# Editing a nanobody against a clostridial chorismate mutase

The target was chorismate mutase from Clostridia, an enzyme of aromatic amino acid biosynthesis; the sequence used may represent one domain. The site comprised helical segments and adjoining loops, with hydrophobic side chains among charged ones. All structures and changes in binding were computational predictions, and none was checked by experiment.

Target: MRGIRGAISVEKNTRTAILENTSLLLKEMIANNKLSENDIISIFFTATDDLDEVYPAVAARQLGFADIPLLCYQEMKVKDSLEKCIRVLMFVDFDCALQEVKHVYLKKAKKLRPDLLNQENRLDKER

Starting nanobody: QVQLQESGGGLVQPGGSLRLSCAASGLTFRLYAMGWFRQAPGKEREFVAMIGLTGDRTDYADSVKGRFTISRDNGKNTVYLQMDSLKPEDTAVYYCAASQRILGPLRRPELYDSWGQGTQVTVSS

Backbone model:
């Protein structure tokens, strides 16, 4: 069992923006790690308290995660931390070395992993 | 503004082969599941095959297993259907489709958001 981490910022506290950004993050996590539906055990979400218009897990159900355990939490409030942020912890059951797991940080959430910013973004073109 | 364009259809004898292509634009292709469906005259559109985001996951209708192979090239934004050992009952219009859903069984047409215009495949002696 391995854990895959992800994060993305959301421009506005709206249902549409939360779902679109969560969907993008989940798709990139799946694509970058080449996951099949049978590899995914459970998905945990956190959202900062300024994102309250919809559960991020709704996006996962829309992508077809109907039978996978999903849980949403409010992210702990920390002074000067990134606002409007959705984080994901995905538990997977596939045979991979820990350093071959590809964590995904998108948009303003790239600031959470500055070490990844010095490597070319493996996500497609942006800008 | 998703656009899907099929090609490679035609007339072929039983036992022959065809390769269909579907070129996609107006989407981030690597983030979509892709499928092939077919519709014979007077029948409903039926599932043929689907392929996941990176090509790691495929599914086929029982009637085509072992004869058809779905593949994709994310660098060319193209999905393919290799059809071997063709039978007269394979005669249909073949449609390419793209889905924002990426997990679960993607066999039902309602799960696909974008569709091509179709290409005719005719298997006749």
């Amino acid at each position: 069992m391995r854990g895959i981490r992800g994060a993305i910022s959301v421009e506005k506290n709206t249902r549409t923006a939360i779902l679109e950004n969560t969907s993008l993050l989940l798709k990139e996590m799946i694509a970058n790690n080449k996951l099949s539906e049978n590899d995914i055990i459970s998905i945990f979400f956190t959202a900062t308290d300024d994102l309250d218009e919809v559960y991020p897990a709704v996006a996962a159900r829309q992508l077809g995660f109907a039978d996978i355990p999903l849980l949403c939490y409010q992210e702990m409030k920390v002074k000067d931390s990134l606002e409007k942020c959705i984080r994901v912890l995905m538990f997977v059951d596939f045979d991979c070395a820990l350093q071959e797991v590809k964590h995904v940080y998108l948009k303003k959430a790239k600031k959470l992993r500055p070490d990844l910013l010095n490597q070319e973004n493996r996500l497609d073109k942006e800008r | 503004q998703v656009q899907l364009q099929e090609s490679g259809g035609g007339l072929v004898q039983p036992g022959g082969s065809l390769r269909l292509s579907c070129a996609a634009s107006g989407l981030t292709f690597r983030l979509y599941a892709m499928g092939w469906f077919r519709q014979a005259p007077g029948k409903e559109r039926e599932f043929v095959a689907m392929i996941g985001l990176t090509g790691d996951r495929t599914d086929y209708a029982d009637s085509v297993k072992g004869r058809f192979t779905i593949s994709r090239d994310n660098g060319k934004n193209t999905v393919y259907l290799q059809m071997d050992s063709l039978k007269p009952e394979d005669t249909a219009v073949y449609y390419c489709a793209a889905s924002q859903r990426i997990l679960g069984p993607l066999r039902r047409p309602e799960l696909y958001d974008s569709w091509g215009q179709g290409t005719q495949v005719t298997v006749s002696s």

Numbering is sequential along each chain rather than following an antibody scheme. Target residues are labelled as such, and all others belong to the nanobody. Each variant was made from and compared with the parent, the best design up to that point, and its edits were discarded unless it became the new parent.

## Valine in place of Gln100, arginine in place of Gly104

In CDR3, Gln100 grazed target Lys27 and Leu63, while the Gly104 backbone hydrogen-bonded to target Glu37. The variant greatly underperformed the starting design in silico. No reliable complex was modelled. Arginine may have crowded a turn suited to glycine, although valine could also have been responsible.

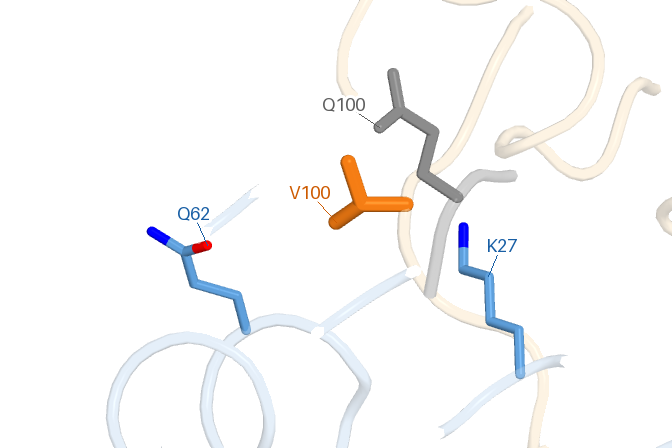
Valine in place of Gln100 near target Lys27 and Gln62, with the old side chain gray, the new one orange and target residues blue. The close-ups each come from a single predicted structure, whose polar contacts are dashed; the text follows the consensus of the predictions, so the two can differ.

## Asparagine in place of Asp56, threonine in place of Ile102

Asp56 in CDR2 only brushed target Lys34. Ile102 in CDR3 lay against target Lys27, Ile30 and Leu63, and formed a main-chain hydrogen bond with Leu63. The pair was predicted to be deleterious. Asn56 gained a hydrogen bond to the target Lys34 backbone, but Thr102, while keeping its main-chain bond, packed only against target Lys27. A smaller, polar side chain probably covered this hydrophobic patch poorly.

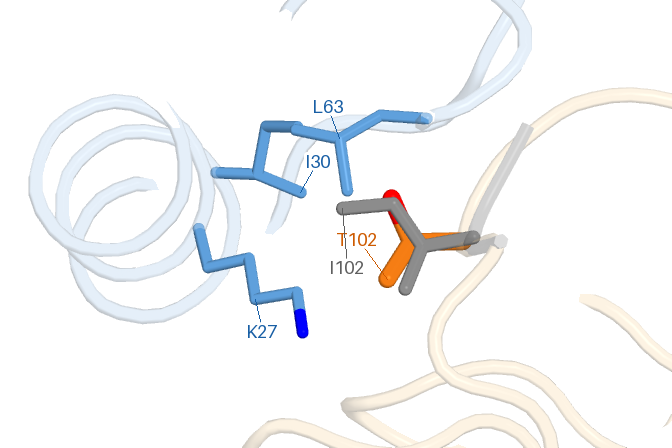
Threonine in place of Ile102, with target Lys27, Ile30 and Leu63.

## Glutamine in place of Leu31, methionine in place of Arg57

Leu31 in CDR1 rested on target Lys27 and Glu28, and Arg57 in CDR2 made marginal contact with target Glu37. This variant fell far below the parent in silico. Its binding mode was unresolved, but glutamine may have been a poor partner for the nonpolar stems of those helical side chains.

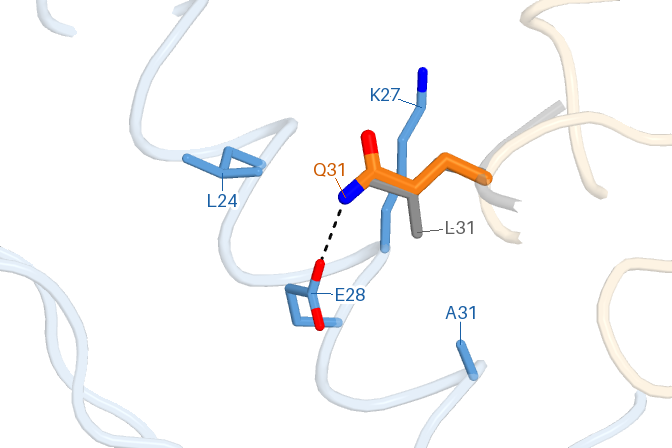
Glutamine in place of Leu31, with target Leu24, Lys27, Glu28 and Ala31.

## Asparagine in place of Thr54, phenylalanine in place of Leu103

Thr54 in CDR2 scarcely reached target Ala31 and Lys34. Leu103 in CDR3 contacted target Glu37, Gly64 and Phe65, and its backbone bonded to that of target Leu63. The edits were predicted to be strongly beneficial, and the variant became the parent.

Asn54 packed against target Lys34. Phe103 kept the leucine's contacts and also reached target Ile30, Ser36 and Ile40, although Ile102 stopped packing on target Leu63 and Gly104 lost its bond to target Glu37. The ring plausibly filled a largely hydrophobic recess more completely, but neither edit was tested alone.

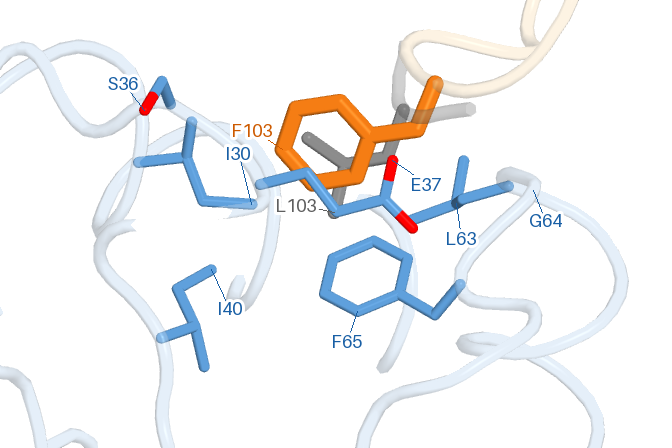
Phenylalanine in place of Leu103, with target Ile30, Ser36, Glu37, Ile40 and Phe65.

## Isoleucine in place of Arg101, tyrosine in place of Ile102

Within CDR3, Arg101 leaned on target Leu63. Ile102 now touched target Lys27, Ile30 and Phe65, alongside its main-chain bond to target Leu63. The variant underperformed by a wide margin in silico. With no dependable structure, the cause was uncertain; tyrosine may have been too bulky beside the helix, or branching at position 101 may have distorted the loop.

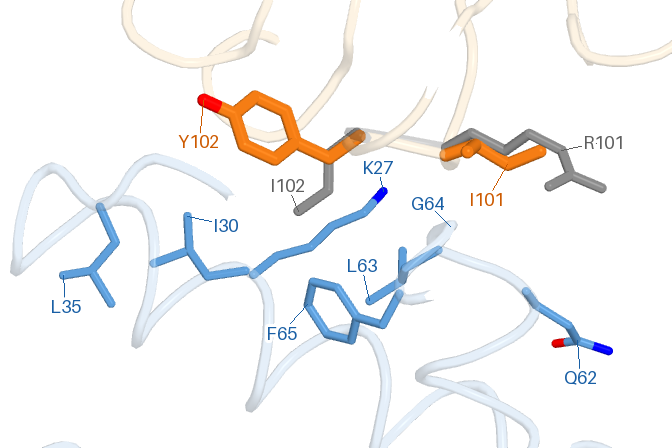
Tyrosine in place of Ile102 and isoleucine in place of Arg101, near target Lys27, Ile30, Leu63 and Phe65.

## Proline in place of Gly55, asparagine in place of Arg57

Neither CDR2 residue was in sustained contact with the target. The variant outperformed the parent in silico and replaced it. Pro55 and Asn57 also stayed clear of the target, but Leu53 now packed against target Lys27 and Asn54 hydrogen-bonded to the target Lys34 backbone. The effect therefore appeared indirect: proline may have stiffened the loop in a useful shape, though removing arginine could also have contributed.

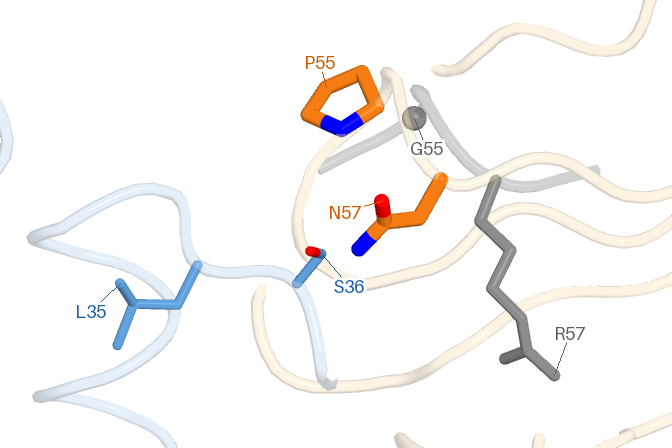
Asparagine in place of Arg57 and proline in place of Gly55, with target Leu35 and Ser36.

## Isoleucine in place of Leu31, leucine in place of Phe103

Leu31 packed against target Lys27 and Glu28, its backbone now bonding to Lys27. Phe103 sat among target Ile30, Ser36, Glu37, Ile40 and Phe65. The combination was predicted to be severely deleterious. Ile31 kept only the packing on target Lys27, and Leu103 no longer reached target Ile30, Ser36 or Ile40. Target Lys27 also lost its contact with Leu53 and a hydrogen bond from the Gln100 backbone. Both replacements apparently fitted less closely.

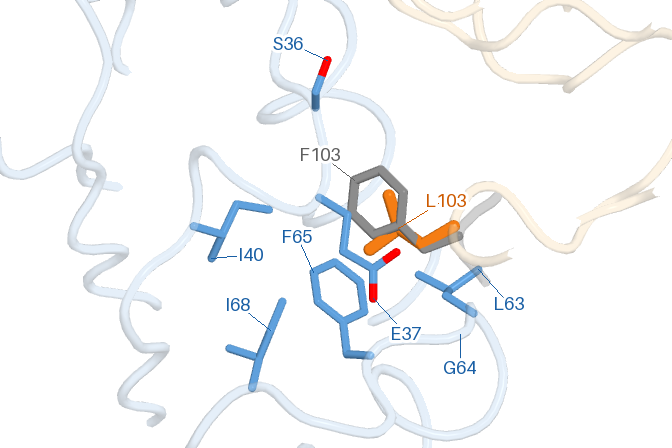
Leucine in place of Phe103, with target Ser36, Glu37, Ile40 and Phe65.

## Glutamine in place of Arg101, histidine in place of Phe103

Arg101 lay on target Leu63, and Phe103 occupied the recess by target Ile30 and Ile40. In silico, the variant underperformed. Gln101 preserved the arginine's contact. His103 hydrogen-bonded to target Asp67 and the target Glu37 backbone, and Asn54 to target Ser36. However, His103 missed both target isoleucines and Ile102 left target Ile30, suggesting that the polar bonds did not repay the lost hydrophobic burial.

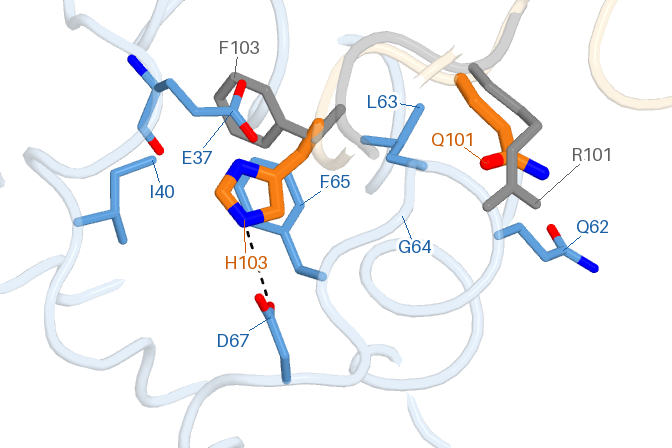
Histidine in place of Phe103 and glutamine in place of Arg101, with target Glu37, Ile40, Leu63 and Asp67.

## Leucine in place of Arg101, leucine in place of Phe103

Arg101 contacted target Leu63, while Phe103 both filled the recess and bonded to the target Leu63 backbone. A large deleterious effect was predicted. Leu101 still touched target Leu63, but Leu103 retained only target Glu37 and Phe65 and lost the main-chain bond. Leu53 and the backbones of Leu31 and Gln100 disengaged from target Lys27, as though a loosened CDR3 had unsettled the wider interface.

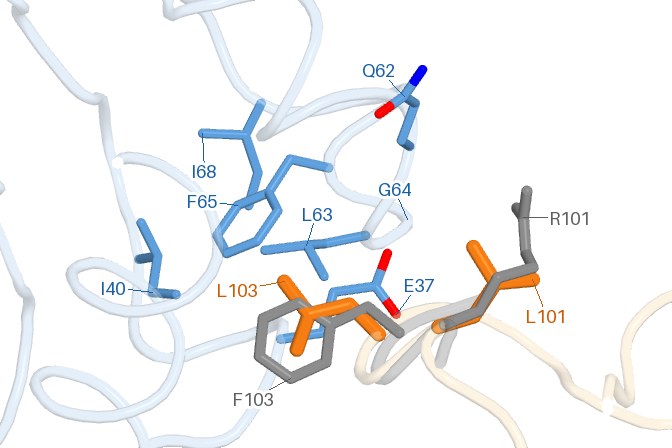
Leucine in place of both Phe103 and Arg101, with target Glu37, Ile40, Leu63 and Phe65.

## Arginine in place of Leu31, aspartate in place of Gly104

Leu31 covered target Lys27 and Glu28, and the Gly104 backbone had regained its bond to target Glu37 in this parent. The variant performed far worse in silico. No convincing complex emerged. Charge repulsion was possible at either site, with arginine beside target Lys27 and aspartate beside target Glu37, but simple crowding would also fit the earlier results at these positions.

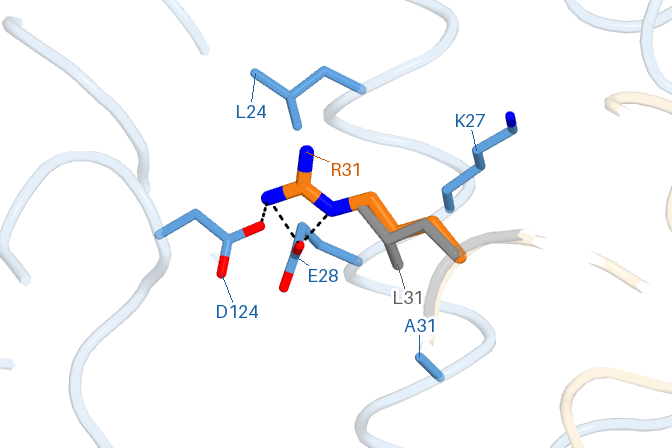
Arginine in place of Leu31, with target Leu24, Lys27, Glu28 and Ala31.

## Asparagine in place of Arg30, tryptophan in place of Asn54

Arg30 in CDR1 formed a salt bridge with target Glu28. Asn54 packed against target Lys34 and bonded to its backbone. These edits were predicted to be highly deleterious. The shorter, uncharged Asn30 made no lasting contact, and Trp54 spread over target Ile30, Lys34 and Leu35 without the hydrogen bond. The added surface apparently could not replace the polar interactions.

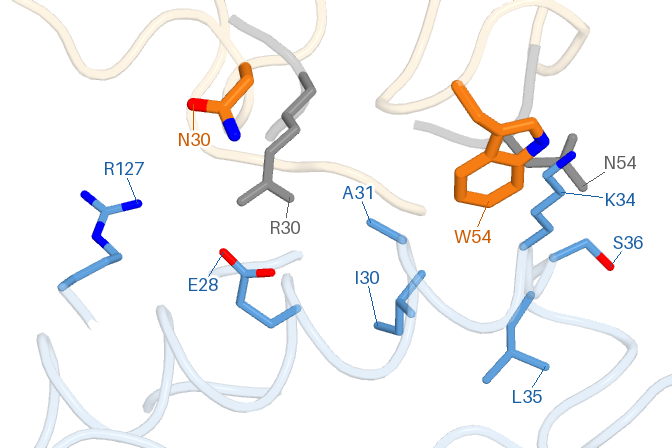
Tryptophan in place of Asn54 and asparagine in place of Arg30, with target Glu28, Ile30, Lys34 and Leu35.

## Glycine in place of Asn54, tyrosine in place of Phe103

Asn54 held target Lys34, and Phe103 lined the recess between target Ile30 and Phe65. The variant underperformed the parent in silico. Tyr103 kept the ring's contacts, adding target Gly64 and a hydrogen bond to the target Leu35 backbone. Gly54 made no stable contact, and Leu53 left target Lys27. A looser CDR2 was a plausible cause, although a cost from tyrosine was not excluded.

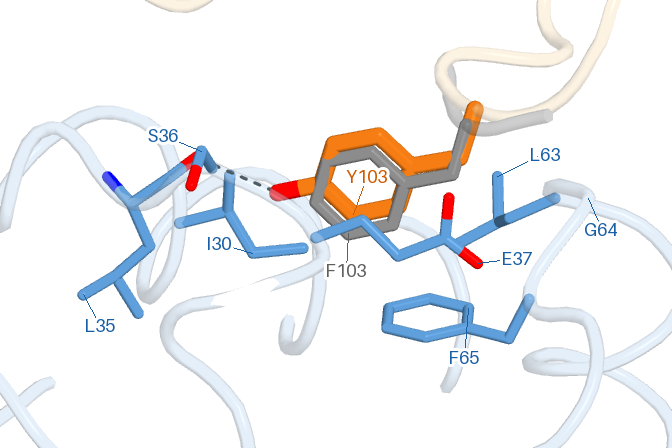
Tyrosine in place of Phe103, with target Ile30, Leu35, Glu37 and Phe65.

## Isoleucine in place of Leu31, methionine in place of Ile102

Both original residues touched target Lys27, with Leu31 also reaching target Glu28 and Ile102 target Ile30. The prediction was strongly deleterious. The complex could not be modelled with confidence. Because both edits preserved hydrophobicity, side-chain shape probably mattered at one or both positions.

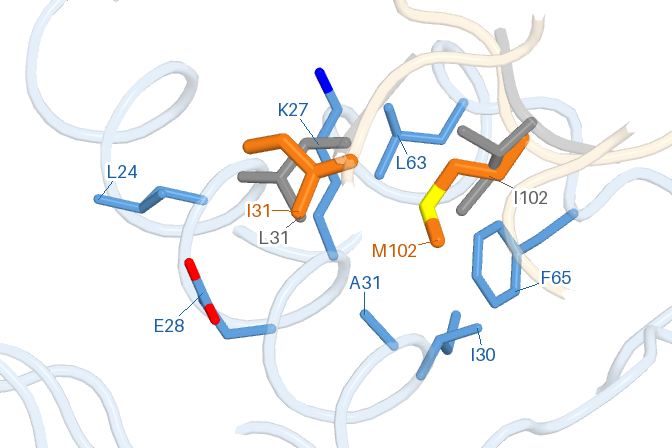
Methionine in place of Ile102 and isoleucine in place of Leu31, with target Lys27, Glu28, Ile30 and Leu63.

## Isoleucine in place of Asn54, leucine in place of Phe103

Asn54 bonded to the target Lys34 backbone, and Phe103 reached target Ile30, Ser36 and Ile40. Together the edits were predicted to be deleterious. Ile54 still packed on target Lys34 but lacked a polar group for the bond, while Leu103 fell back to its contacts in the starting design. Leu53 and Gln100 released target Lys27. The smaller side chain probably underfilled the recess again.

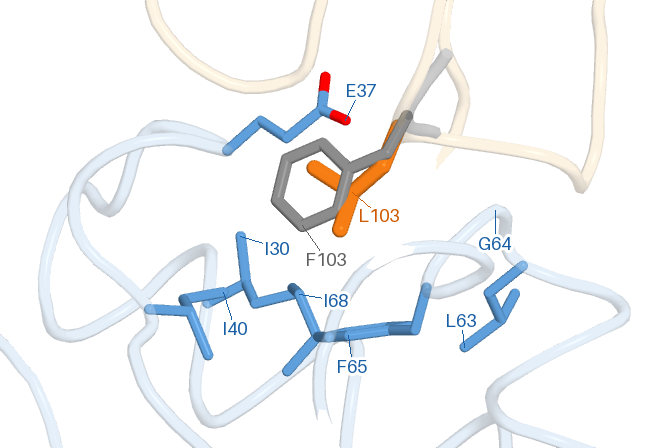
Leucine in place of Phe103, with target Ile30, Glu37, Ile40 and Phe65.

## Phenylalanine in place of Leu53, glutamine in place of Asn57

In CDR2, Leu53 rested on target Lys27, whereas Asn57 had no persistent partner. The variant underperformed markedly in silico. Gln57 remained unengaged, and Phe53 lay against target Ile30 and Ala31 instead. Asn54 lost its hold on target Lys34, and Phe103 its main-chain bond to target Leu63, suggesting that the larger ring displaced the loops.

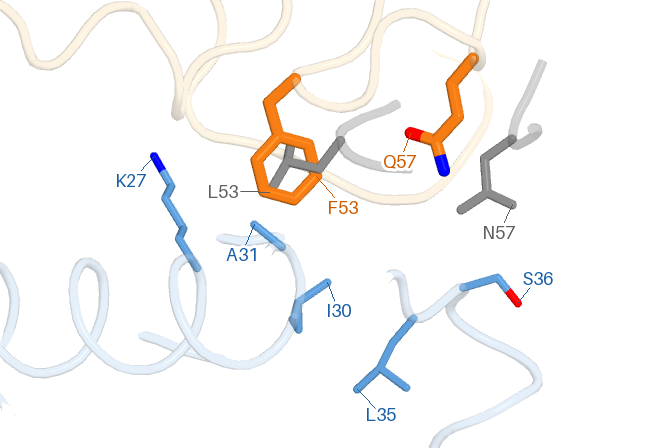
Phenylalanine in place of Leu53 and glutamine in place of Asn57, with target Lys27, Ile30 and Ala31.

## Leucine in place of Ile102, tyrosine in place of Phe103

These CDR3 neighbours both packed on target Ile30 and bonded to the target Leu63 backbone. The pair was predicted to be very deleterious. Tyr103 preserved the ring's contacts and again bonded to the target Leu35 backbone. Leu102 exchanged target Ile30 for Leu63, while target Lys27 lost Leu53 and its bond with Leu31. Altered branching may have shifted the fit, or the tyrosine hydroxyl may have repositioned the loop.

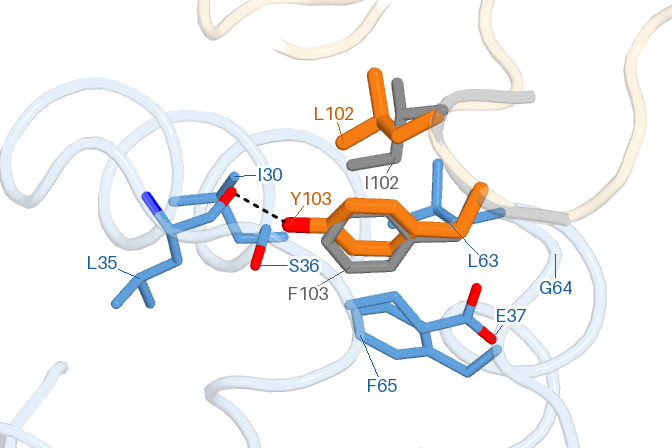
Tyrosine in place of Phe103 and leucine in place of Ile102, with target Ile30, Leu35, Leu63 and Phe65.

## Serine in place of Asp56, aspartate in place of Leu111

Neither Asp56 in CDR2 nor Leu111 in CDR3 consistently touched the target. The edits were predicted to be about neutral, and the parent was retained. The new residues also made no lasting contact, which probably explained the tolerance of changes in size and charge.

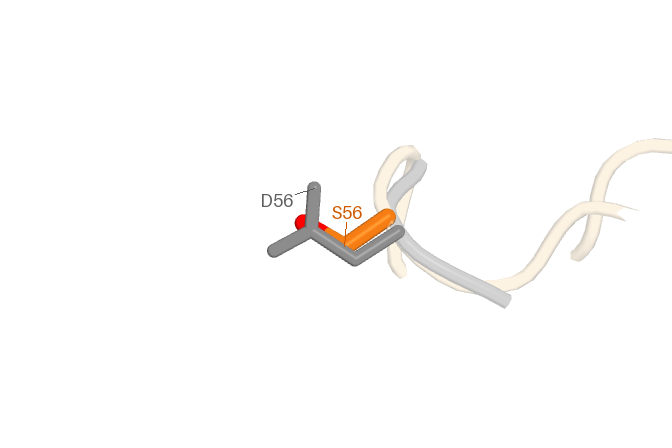
Serine in place of Asp56, with no target residue close enough to be drawn.

## The resulting design

The best design carried Asn54, Pro55, Asn57 and Phe103. It far outperformed the starting nanobody in silico, and its interface was predicted with confidence.

Final nanobody: QVQLQESGGGLVQPGGSLRLSCAASGLTFRLYAMGWFRQAPGKEREFVAMIGLNPDNTDYADSVKGRFTISRDNGKNTVYLQMDSLKPEDTAVYYCAASQRIFGPLRRPELYDSWGQGTQVTVSS

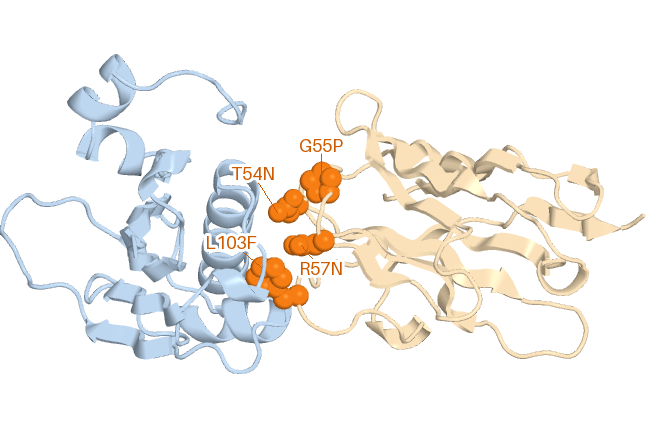
The final complex, with the target pale blue, the nanobody pale orange and side chains differing from the start as orange spheres.

## What the predictions favored at this site

Because edits came in pairs, preferences at single positions remained inferences. In CDR3, the predictions favored phenylalanine at 103, in the recess formed by target Ile30, Ser36, Glu37, Ile40 and Phe65, and isoleucine at 102, against target Lys27 and Ile30. Both backbones bonded to target Leu63, flanked by Arg101 packing on that leucine and Gly104 bonding to target Glu37.

Along the helix, they favored a positive charge at 30 for target Glu28, leucines at 31 and 53 against target Lys27, and the Gln100 backbone bonded to the same lysine. CDR2 fared best with a small polar asparagine at 54 for the target Lys34 backbone, apparently supported by the Pro55 and Asn57 pair. Positions 56 and 111 tolerated serine and aspartate.

The predictions argued against smaller or more polar residues in the recess, bulky aromatics at 53, 54 or 102, charged side chains at 104, and even conservative replacements of Leu31 or Ile102. New hydrogen bonds did not rescue variants that gave up hydrophobic packing.